User: The target is a PknH-like extracellular domain-containing protein from Streptomyces, possibly just one domain of it: MRWRPISDPVTQPLDQDFGLNECVSVPGALVWQQQGFISARQTPAVQDTLSFPDEASARAAYRGVVDAMKGCAVKSRALQKQYGLLQDAEVRRTADISDTANGSAWMRSWNGVQGFSAPGDQTNHVYAVRHGRVLALLHFDEWAAKAAPSYDLRGDAAVLRTLGAQLAG

The starting binder is a nanobody: QVQLVESGGGLVQPGRSLRLSCAASGYSFSNAFMAWYRQAPGKQRELVASIMYNGSKYYADSVKGRFTISRDNGKNTVYLQMNSLKPEDTAVYYCNVANNFYWGQGTQVTVSS

Backbone model:
């Protein structure tokens, strides 16, 4: 990944569900670590790392994220309808791994309208990786710049493997 | 239903100050990554400052030392204190919470003689 840290990792106890987006809420984590990043294109990314009481809890949480993302396009389009916008939100699973860690990646997309989101074509990228008792969620937004190519989804499996290696130690 | 309402923009002379506010409702603010962006006419939207739930802050180089981001979790509000304003700061300023899906309508800041 081409992001640079903009903060040290900061760790806190977690005594409530962790809300990732309008589609995904993660119950049962005990500890939450967050770190922020910035790309050369000034697009921020956030890594949220959740620690669970045991591996079974982390596996259940990972499966919950995957299941919630299956319904995410429908939820996002319902929000667009609620706000009177064109219902064009899409969600595509772009990669997965299951060797030594569980991992999945998604791209969410829509055409943004001023006053609701950044205008023009928008993408939101989500990575979820579980190893042991830990679930990492990396997420960021992108939009096309006229002079720059769009985000390259072909690297998504490598991002998952990098996150998995980080969690494995 | 999530709403973000920006306020505090205006027309000011160079060297003056403004304080922007963003009030959030319908969203759990306590675990949100919050950011201020700005967009000048004909330019890409750019990150100005961000604040993590833990209070960690980031500033674009162009505003370091002049702008301060802060949050009041009791009021679900994030602030941007903008001191020593320059004409180059003229833009619509947008508040954003995590995942880009929730943005406000923006507040206009114009710095002109």
């Amino acid at each position: 990944m081409r992001w640079r840290p903009i903060s040290d990792p900061v760790t806190q106890p977690l005594d409530q569900d962790f809300g990732l987006n309008e589609c995904v809420s993660v119950p049962g984590a005990l500890v939450w670590q967050q770190q922020g990043f910035i790309s050369a294109r000034q697009t921020p990314a956030v890594q949220d790392t959740l620690s669970f009481p045991d591996e079974a809890s982390a596996r259940a949480a990972y499966r919950g994220v995957v299941d919630a993302m299956k319904g995410c396009a429908v939820k996002s389009r319902a929000l667009q309808k609620q706000y009177g916008l064109l219902q064009d939100a899409e969600v595509r699973r772009t990669a997965d791994i299951s060797d030594t860690a569980n991992g999945s990646a998604w791209m969410r997309s829509w055409n943004g309208v001023q006053g609701f989101s950044a205008p023009g074509d928008q993408t939101n990228h989500v990575y979820a990786v579980r190893h042991g008792r830990v679930l990492a969620l990396l997420h960021f937004d992108e939009w096309a710049a006229k002079a720059a190519p769009s985000y390259d989804l072909r690297g998504d499996a490598a991002v998952l493997r990098t996150l998995g290696a980080q969690l494995a130690g | 239903q999530v709403q973000l309402v920006e306020s505090g923009g205006g027309l000011v002379q160079p060297g003056r100050s403004l304080r922007l506010s963003c009030a959030a409702s319908g969203y759990s603010f306590s675990n949100a990554f919050m950011a201020w962006y700005r967009q000048a006419p004909g330019k890409q939207r750019e990150l100005v400052a961000s604040i993590m739930y833990n209070g960690s802050k980031y500033y674009a180089d162009s505003v370091k030392g002049r702008f301060t981001i802060s949050r009041d979790n009791g009021k679900n509000t994030v602030y941007l204190q903008m001191n020593s304003l320059k004409p180059e700061d003229t833009a619509v300023y947008y508040c954003n919470v995590a995942n880009n899906f929730y943005w406000g309508q923006g507040t206009q800041v114009t710095v002109s003689s």

Where does it sit?

Reply: It covers a strand surface including the target's Trp32, Gln34, Pro44 and Trp110, plus nearby loops and a helix bearing Leu79 and Tyr83. All three CDRs and part of the framework make contact. Numbering is sequential along each chain, with no antibody scheme. Every structure and outcome here is predicted, not measured.

User: The start is the first incumbent. Binder Ser50 grazes target Ile6, Tyr58 rests on Ile6 and Ile38, and Asn100 brushes Trp110 and Asp141. Does S50R+Y58W+N100I hurt or help?

Reply: It hurts predicted binding badly. No reliable pose emerges, so there are no new contacts to read. The bulkier side chains may crowd the interface, but no single edit can be blamed.

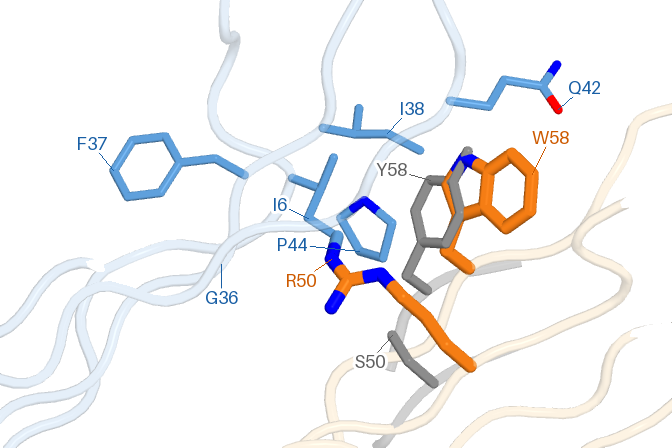
Y58W and S50R near target Ile6, Ile38 and Pro44, with old side chains gray, new ones orange and target residues blue. In every panel, a dashed line is a polar contact in that particular model; some don't hold up in repeat predictions, and the text doesn't count them.

User: In CDR3, Asn99 hydrogen-bonds to the target's Leu20 backbone, Asn100 makes little contact, and Phe101 lies against target Glu22, Leu79, Gln80, Trp110 and Phe116. Which way would N99H+N100V+F101W move binding?

Reply: It is predicted to stay put, so the incumbent remains. His99 keeps the backbone bond, Val100 meets target Trp110 and Asn124, and Trp101 hydrogen-bonds to Glu22, without net benefit.

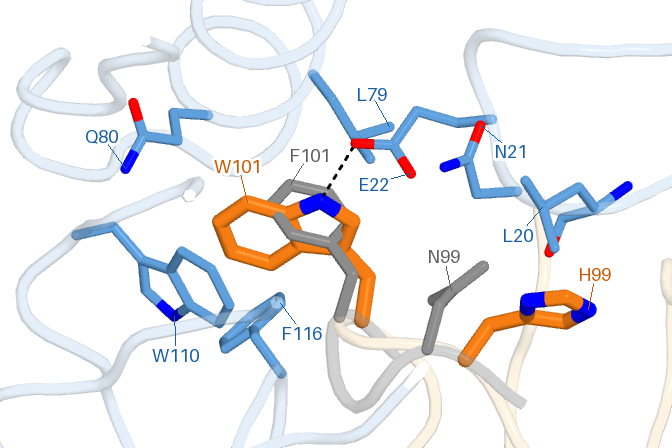
F101W and N99H near target Leu20, Glu22, Leu79 and Trp110.

User: In CDR2, Tyr53 hydrogen-bonds to target Gln12 and contacts Trp32 and Gln34, while Ser56 skims Ser7 and Val10. What does Y53M+S56E do to the interaction?

Reply: Nothing notable in the prediction. Met53 covers similar ground and bonds through its backbone to target Gln34, while Glu56 hardly engages. The tyrosine's hydrogen bond seems dispensable.

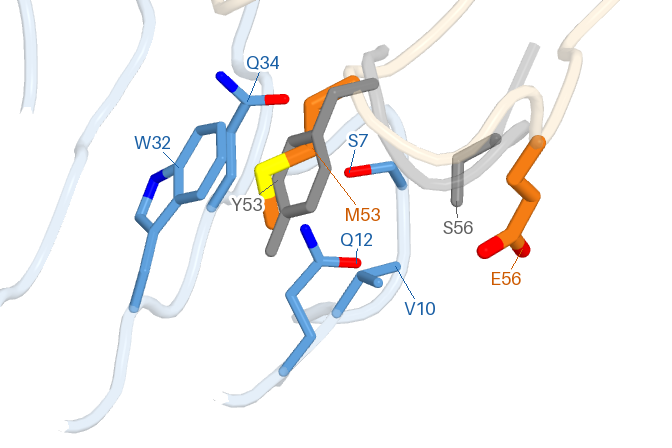
Y53M and S56E near target Ser7, Gln12, Trp32 and Gln34.

User: Tyr27 in CDR1 only grazes target Gly19. Does Y27R make a better binder?

Reply: No, it is predicted to be no different. Arg27 only brushes target Asn21 and Glu22, probably too loosely for its charge to matter.

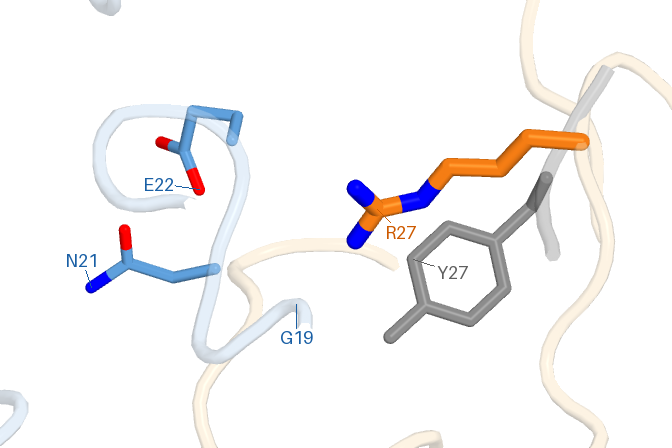
Y27R near target Gly19, Asn21 and Glu22.

User: Asn54 in CDR2 leans on target Val10. How does N54D fare against the incumbent?

Reply: About equally, as modelled. Asp54 has nearly the same shape and keeps that contact, and its charge appears to be tolerated.

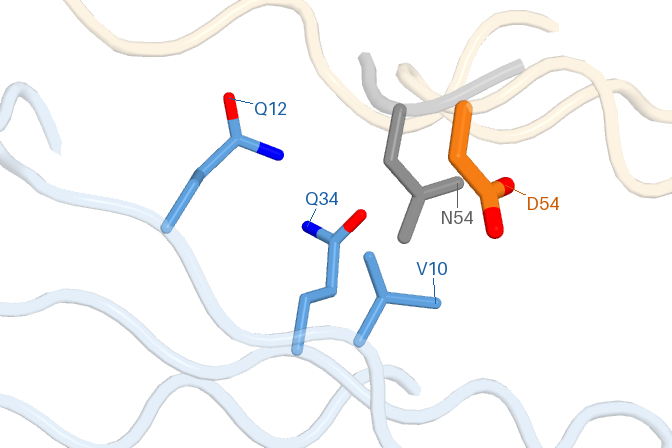
N54D near target Val10, Gln12 and Gln34.

User: At that same contact with target Val10, does N54H hurt or help?

Reply: It helps predicted binding and becomes the incumbent. His54 still rests on Val10, so the contacts don't explain the gain.

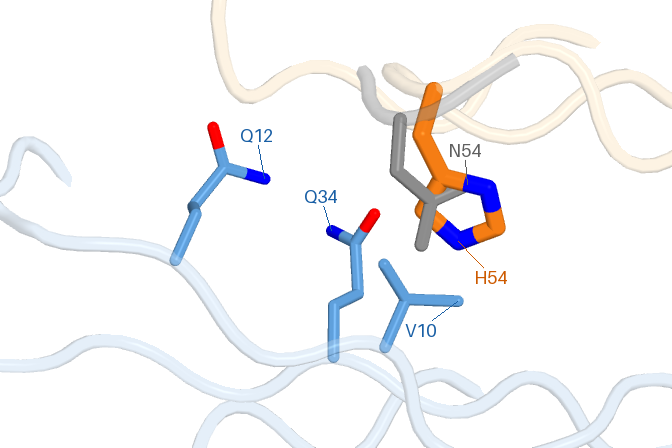
N54H near target Val10, Gln12 and Gln34.

User: Binder Tyr53 now contacts target Gln12 and Trp32, Ala98 grazes Val46, Asn124, His139 and Asp141, and Phe101 meets Glu22, Ser76, Leu79 and Trp110. Which way would Y53A+A98P+F101L move binding?

Reply: Upward, by prediction, and all three are carried forward. Ala53 keeps target Trp32 and gains a backbone bond to Gln34. Pro98 makes little contact, and Leu101 nestles among Ser76, Leu79, Gln80 and Trp110. Proline may stiffen CDR3, and leucine may suit that partly hydrophobic pocket, but their effects can't be separated.

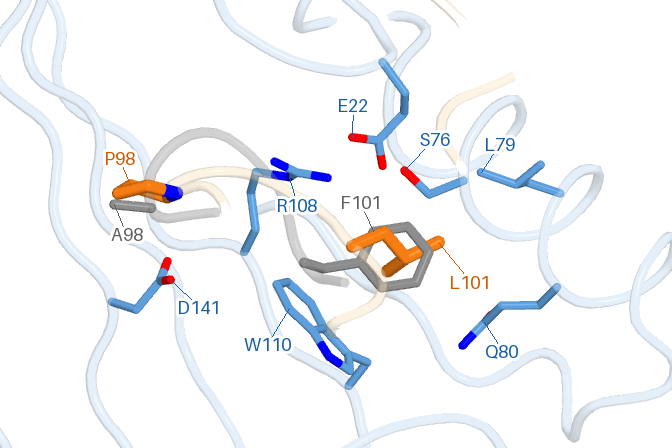
F101L and A98P near target Ser76, Leu79, Trp110 and Asp141.

User: Binder Ser30 brushes target Gln16 and Trp32, Tyr58 covers Ile6 and Ile38 while hydrogen-bonding to Gln42, and Leu101 occupies that pocket. What does S30V+Y58R+L101V do?

Reply: It greatly loosens the predicted interaction. Val30 remains peripheral. Arg58 bonds to the target's Ile6 backbone but loses Ile38 and Gln42. The shorter Val101 touches Glu22 and Trp110 but lets go of Ser76, Leu79 and Gln80. Lost hydrophobic packing at either spot could be responsible.

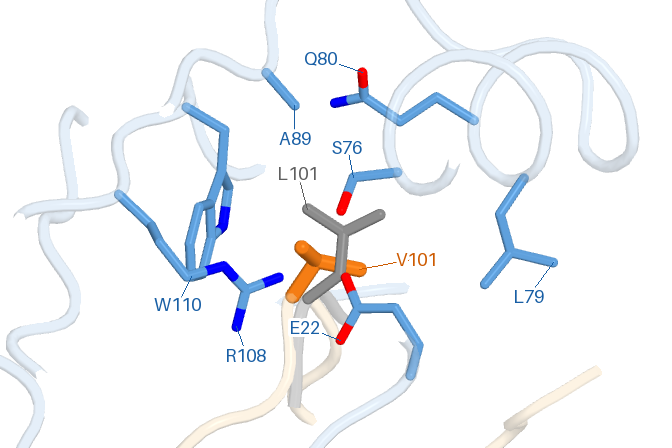
L101V near target Glu22, Ser76, Leu79 and Trp110.

User: Binder Tyr27 now has no lasting target contact. Does Y27S make a better binder?

Reply: No, the prediction is much the same. Ser27 has none either, which suggests this position contributes little.

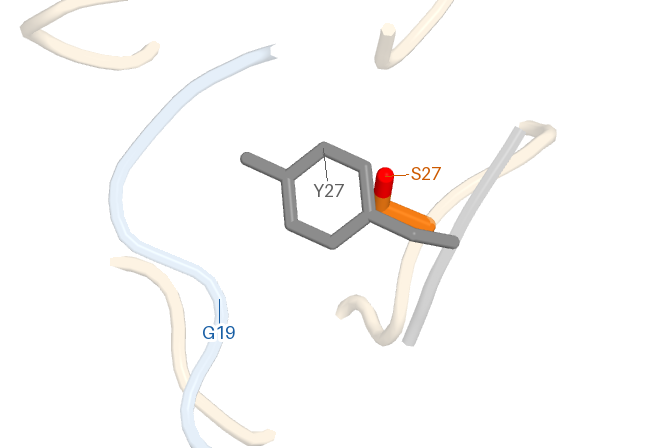
Y27S near target Gly19.

User: Binder Ser30 and Ser56 lightly touch the target, and Tyr58 holds its Ile6, Ile38 and Gln42. How does S30V+S56A+Y58I fare?

Reply: It is predicted to fare worse. Val30 contacts target Gln16, Ala56 skims Ser7, and Ile58 retains only Ile6. Losing tyrosine's broad ring and hydroxyl is a plausible cause, though the previous loser also carries S30V.

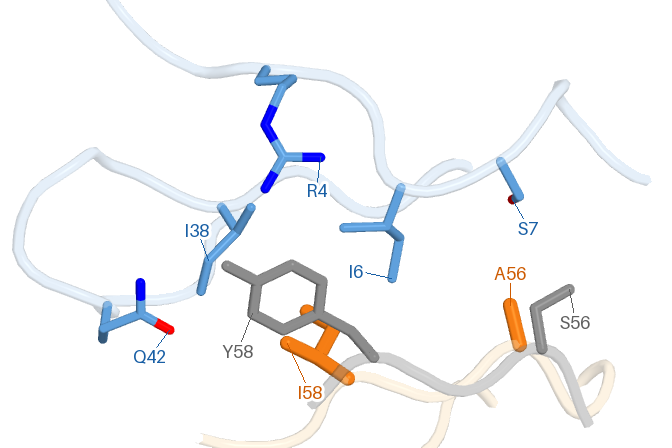
Y58I and S56A near target Ile6, Ser7, Ile38 and Gln42.

User: Binder Ser50 grazes target Ile6, Asn99 now hydrogen-bonds to Arg108, Asn124 and His139, and Leu101 sits by Leu79 and Trp110. Does S50R+N99I+L101Y hurt or help?

Reply: It hurts severely in the prediction, leaving no dependable pose. Both candidates with S50R end this way, hinting that arginine doesn't fit there. Isoleucine at 99 also cannot make side-chain hydrogen bonds, so the cause remains uncertain.

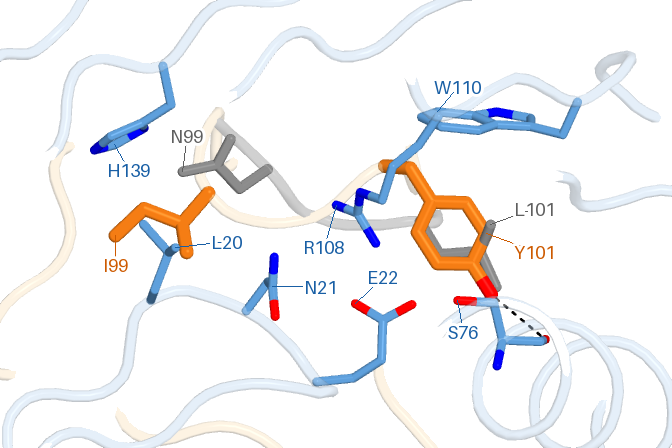
L101Y and N99I near target Arg108, Trp110 and His139.

User: Binder Met52 lies along target Gln34, Gln35 and Gly36, and His54 on Val10. Which way would M52L+H54S move binding?

Reply: Neither way, as computed, so neither edit is kept. Leu52 retains target Gln34 and Gly36, and Ser54 still reaches Val10, so little changes locally.

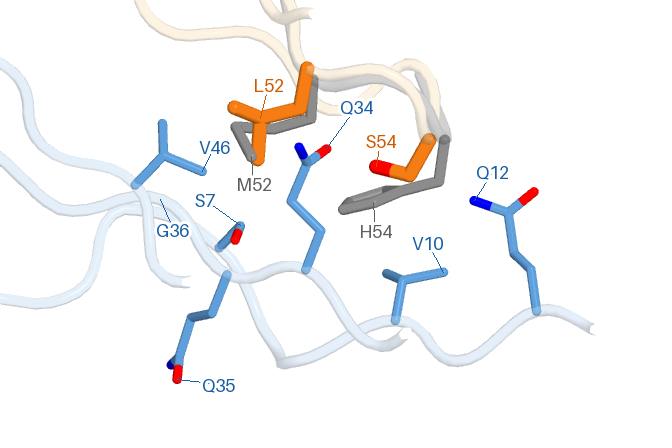
M52L and H54S near target Val10, Gln34 and Gly36.

User: Binder Met52 lies on that same strand, and Asn100 just brushes target Trp110. What does M52L+N100T do?

Reply: It tightens the predicted interaction, making a new incumbent. Leu52 contacts target Gln34 and Gly36, and Thr100 meets Asn21. Nearby, binder Tyr102 and Trp103 pick up target Glu22 and Val113. Threonine may settle CDR3, though H54S could have masked a benefit from Leu52 earlier.

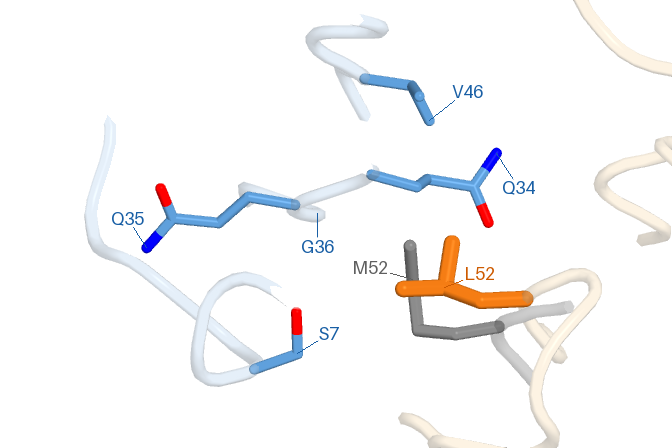
M52L near target Gln34, Gln35 and Gly36.

User: Binder His54 touches target Val10, and Thr100 touches Asn21. Does H54V+T100K make a better binder?

Reply: No, a worse one by prediction. Val54 adds target Gln34 and Lys100 keeps Asn21, but the new contacts of binder Tyr102 and Trp103 disappear. The long, charged lysine may unsettle CDR3, though valine could share the blame.

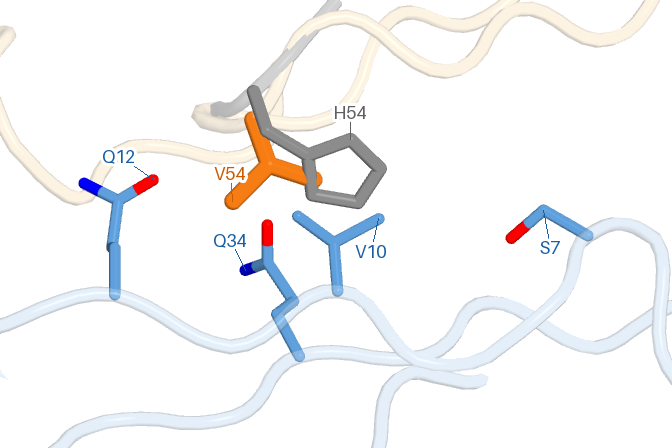
H54V near target Val10, Gln12 and Gln34.

User: Phe33 in CDR1 presses on target Pro44 and Val46. How does F33I fare?

Reply: It is predicted to fare better and takes over as incumbent. Ile33 keeps only target Val46, but binder Ser30 gains a hydrogen bond to Gln16, and framework Gln39 and Leu47 reach target Phe116 and Gln42. A smaller hydrophobic side chain may let the surrounding surfaces close up.

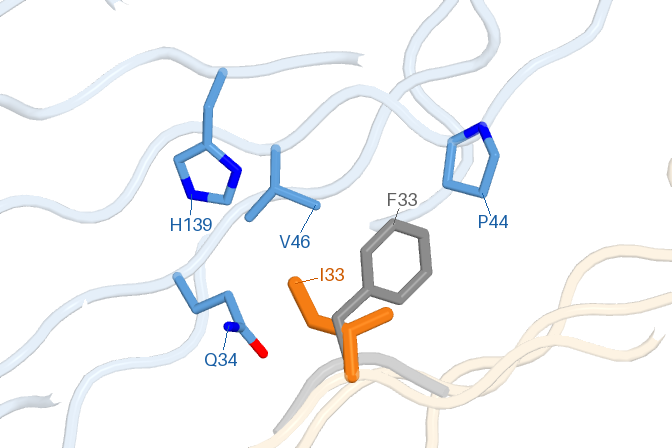
F33I near target Pro44 and Val46.

User: Binder Ser56 skims target Ser7. Does S56N hurt or help?

Reply: Neither, in the prediction. Asn56 hydrogen-bonds to target Ser7, but two framework contacts with the target's Gly115 and Phe116 lapse, perhaps offsetting it.

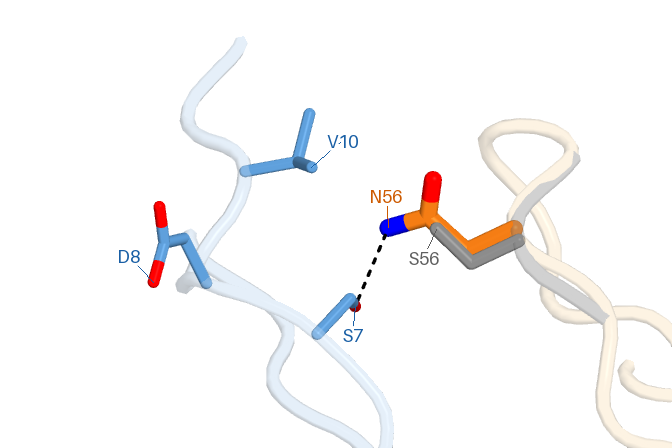
S56N near target Ser7, Asp8 and Val10.

User: Binder His54 still rests on target Val10. Which way would H54L move binding?

Reply: It is expected to stay put, and the incumbent stands. Leu54 adds target Gln12, Trp32 and Gln34, including a backbone bond, while the same framework contacts fall away. More contact here brings no evident gain.

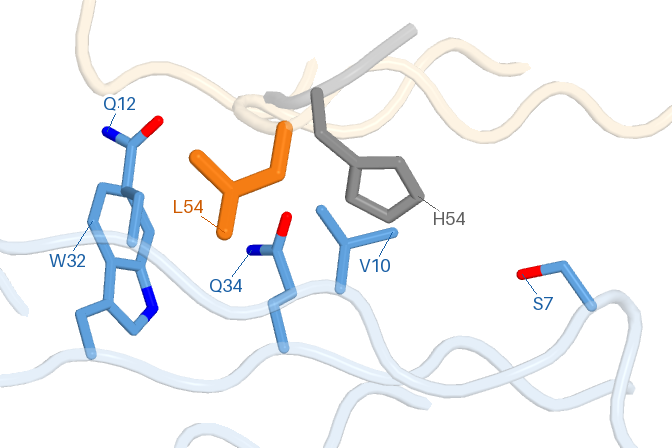
H54L near target Val10, Gln12, Trp32 and Gln34.

User: Which design comes out best overall?

Reply: The one carrying F33I+M52L+Y53A+N54H+A98P+N100T+F101L, predicted to bind far better than the start, with a confidently modelled interface: QVQLVESGGGLVQPGRSLRLSCAASGYSFSNAIMAWYRQAPGKQRELVASILAHGSKYYADSVKGRFTISRDNGKNTVYLQMNSLKPEDTAVYYCNVPNTLYWGQGTQVTVSS

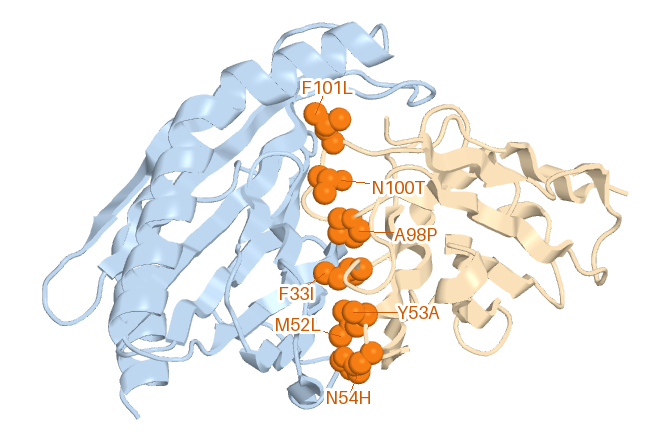
The final complex, with the target pale blue, the binder pale orange and side chains that differ from the start as orange spheres.

User: What does this target want from a binder?

Reply: The predictions favor moderately sized hydrophobic side chains, with Ile33 on target Val46, Leu52 on Gly36, and Leu101 between Leu79, Tyr83 and Trp110. Compact Ala53, Pro98 and Thr100 accompany them, although only Ile33 and His54 show a gain as single edits. His54 beats asparagine beside target Val10, but leucine does about as well there.

They also favor keeping Tyr58 across target Ile6, Ile38 and Gln42, and a polar residue at 99, where asparagine bonds to Leu20, Arg108, Asn124, His139 and Asp141. The framework carries part of the interface too, with binder Tyr37, Arg45 and Trp103 against target Trp143 and Phe116. Positions 27 and 56 look tolerant.

The predictions argue against arginine at 50 and against replacing Tyr58, and more tentatively against valine at 30, 54 or 101, isoleucine at 99, lysine at 100 and tyrosine at 101. All those warnings come from combined edits. Overall, they favor a snug fit over added bulk or extra contacts.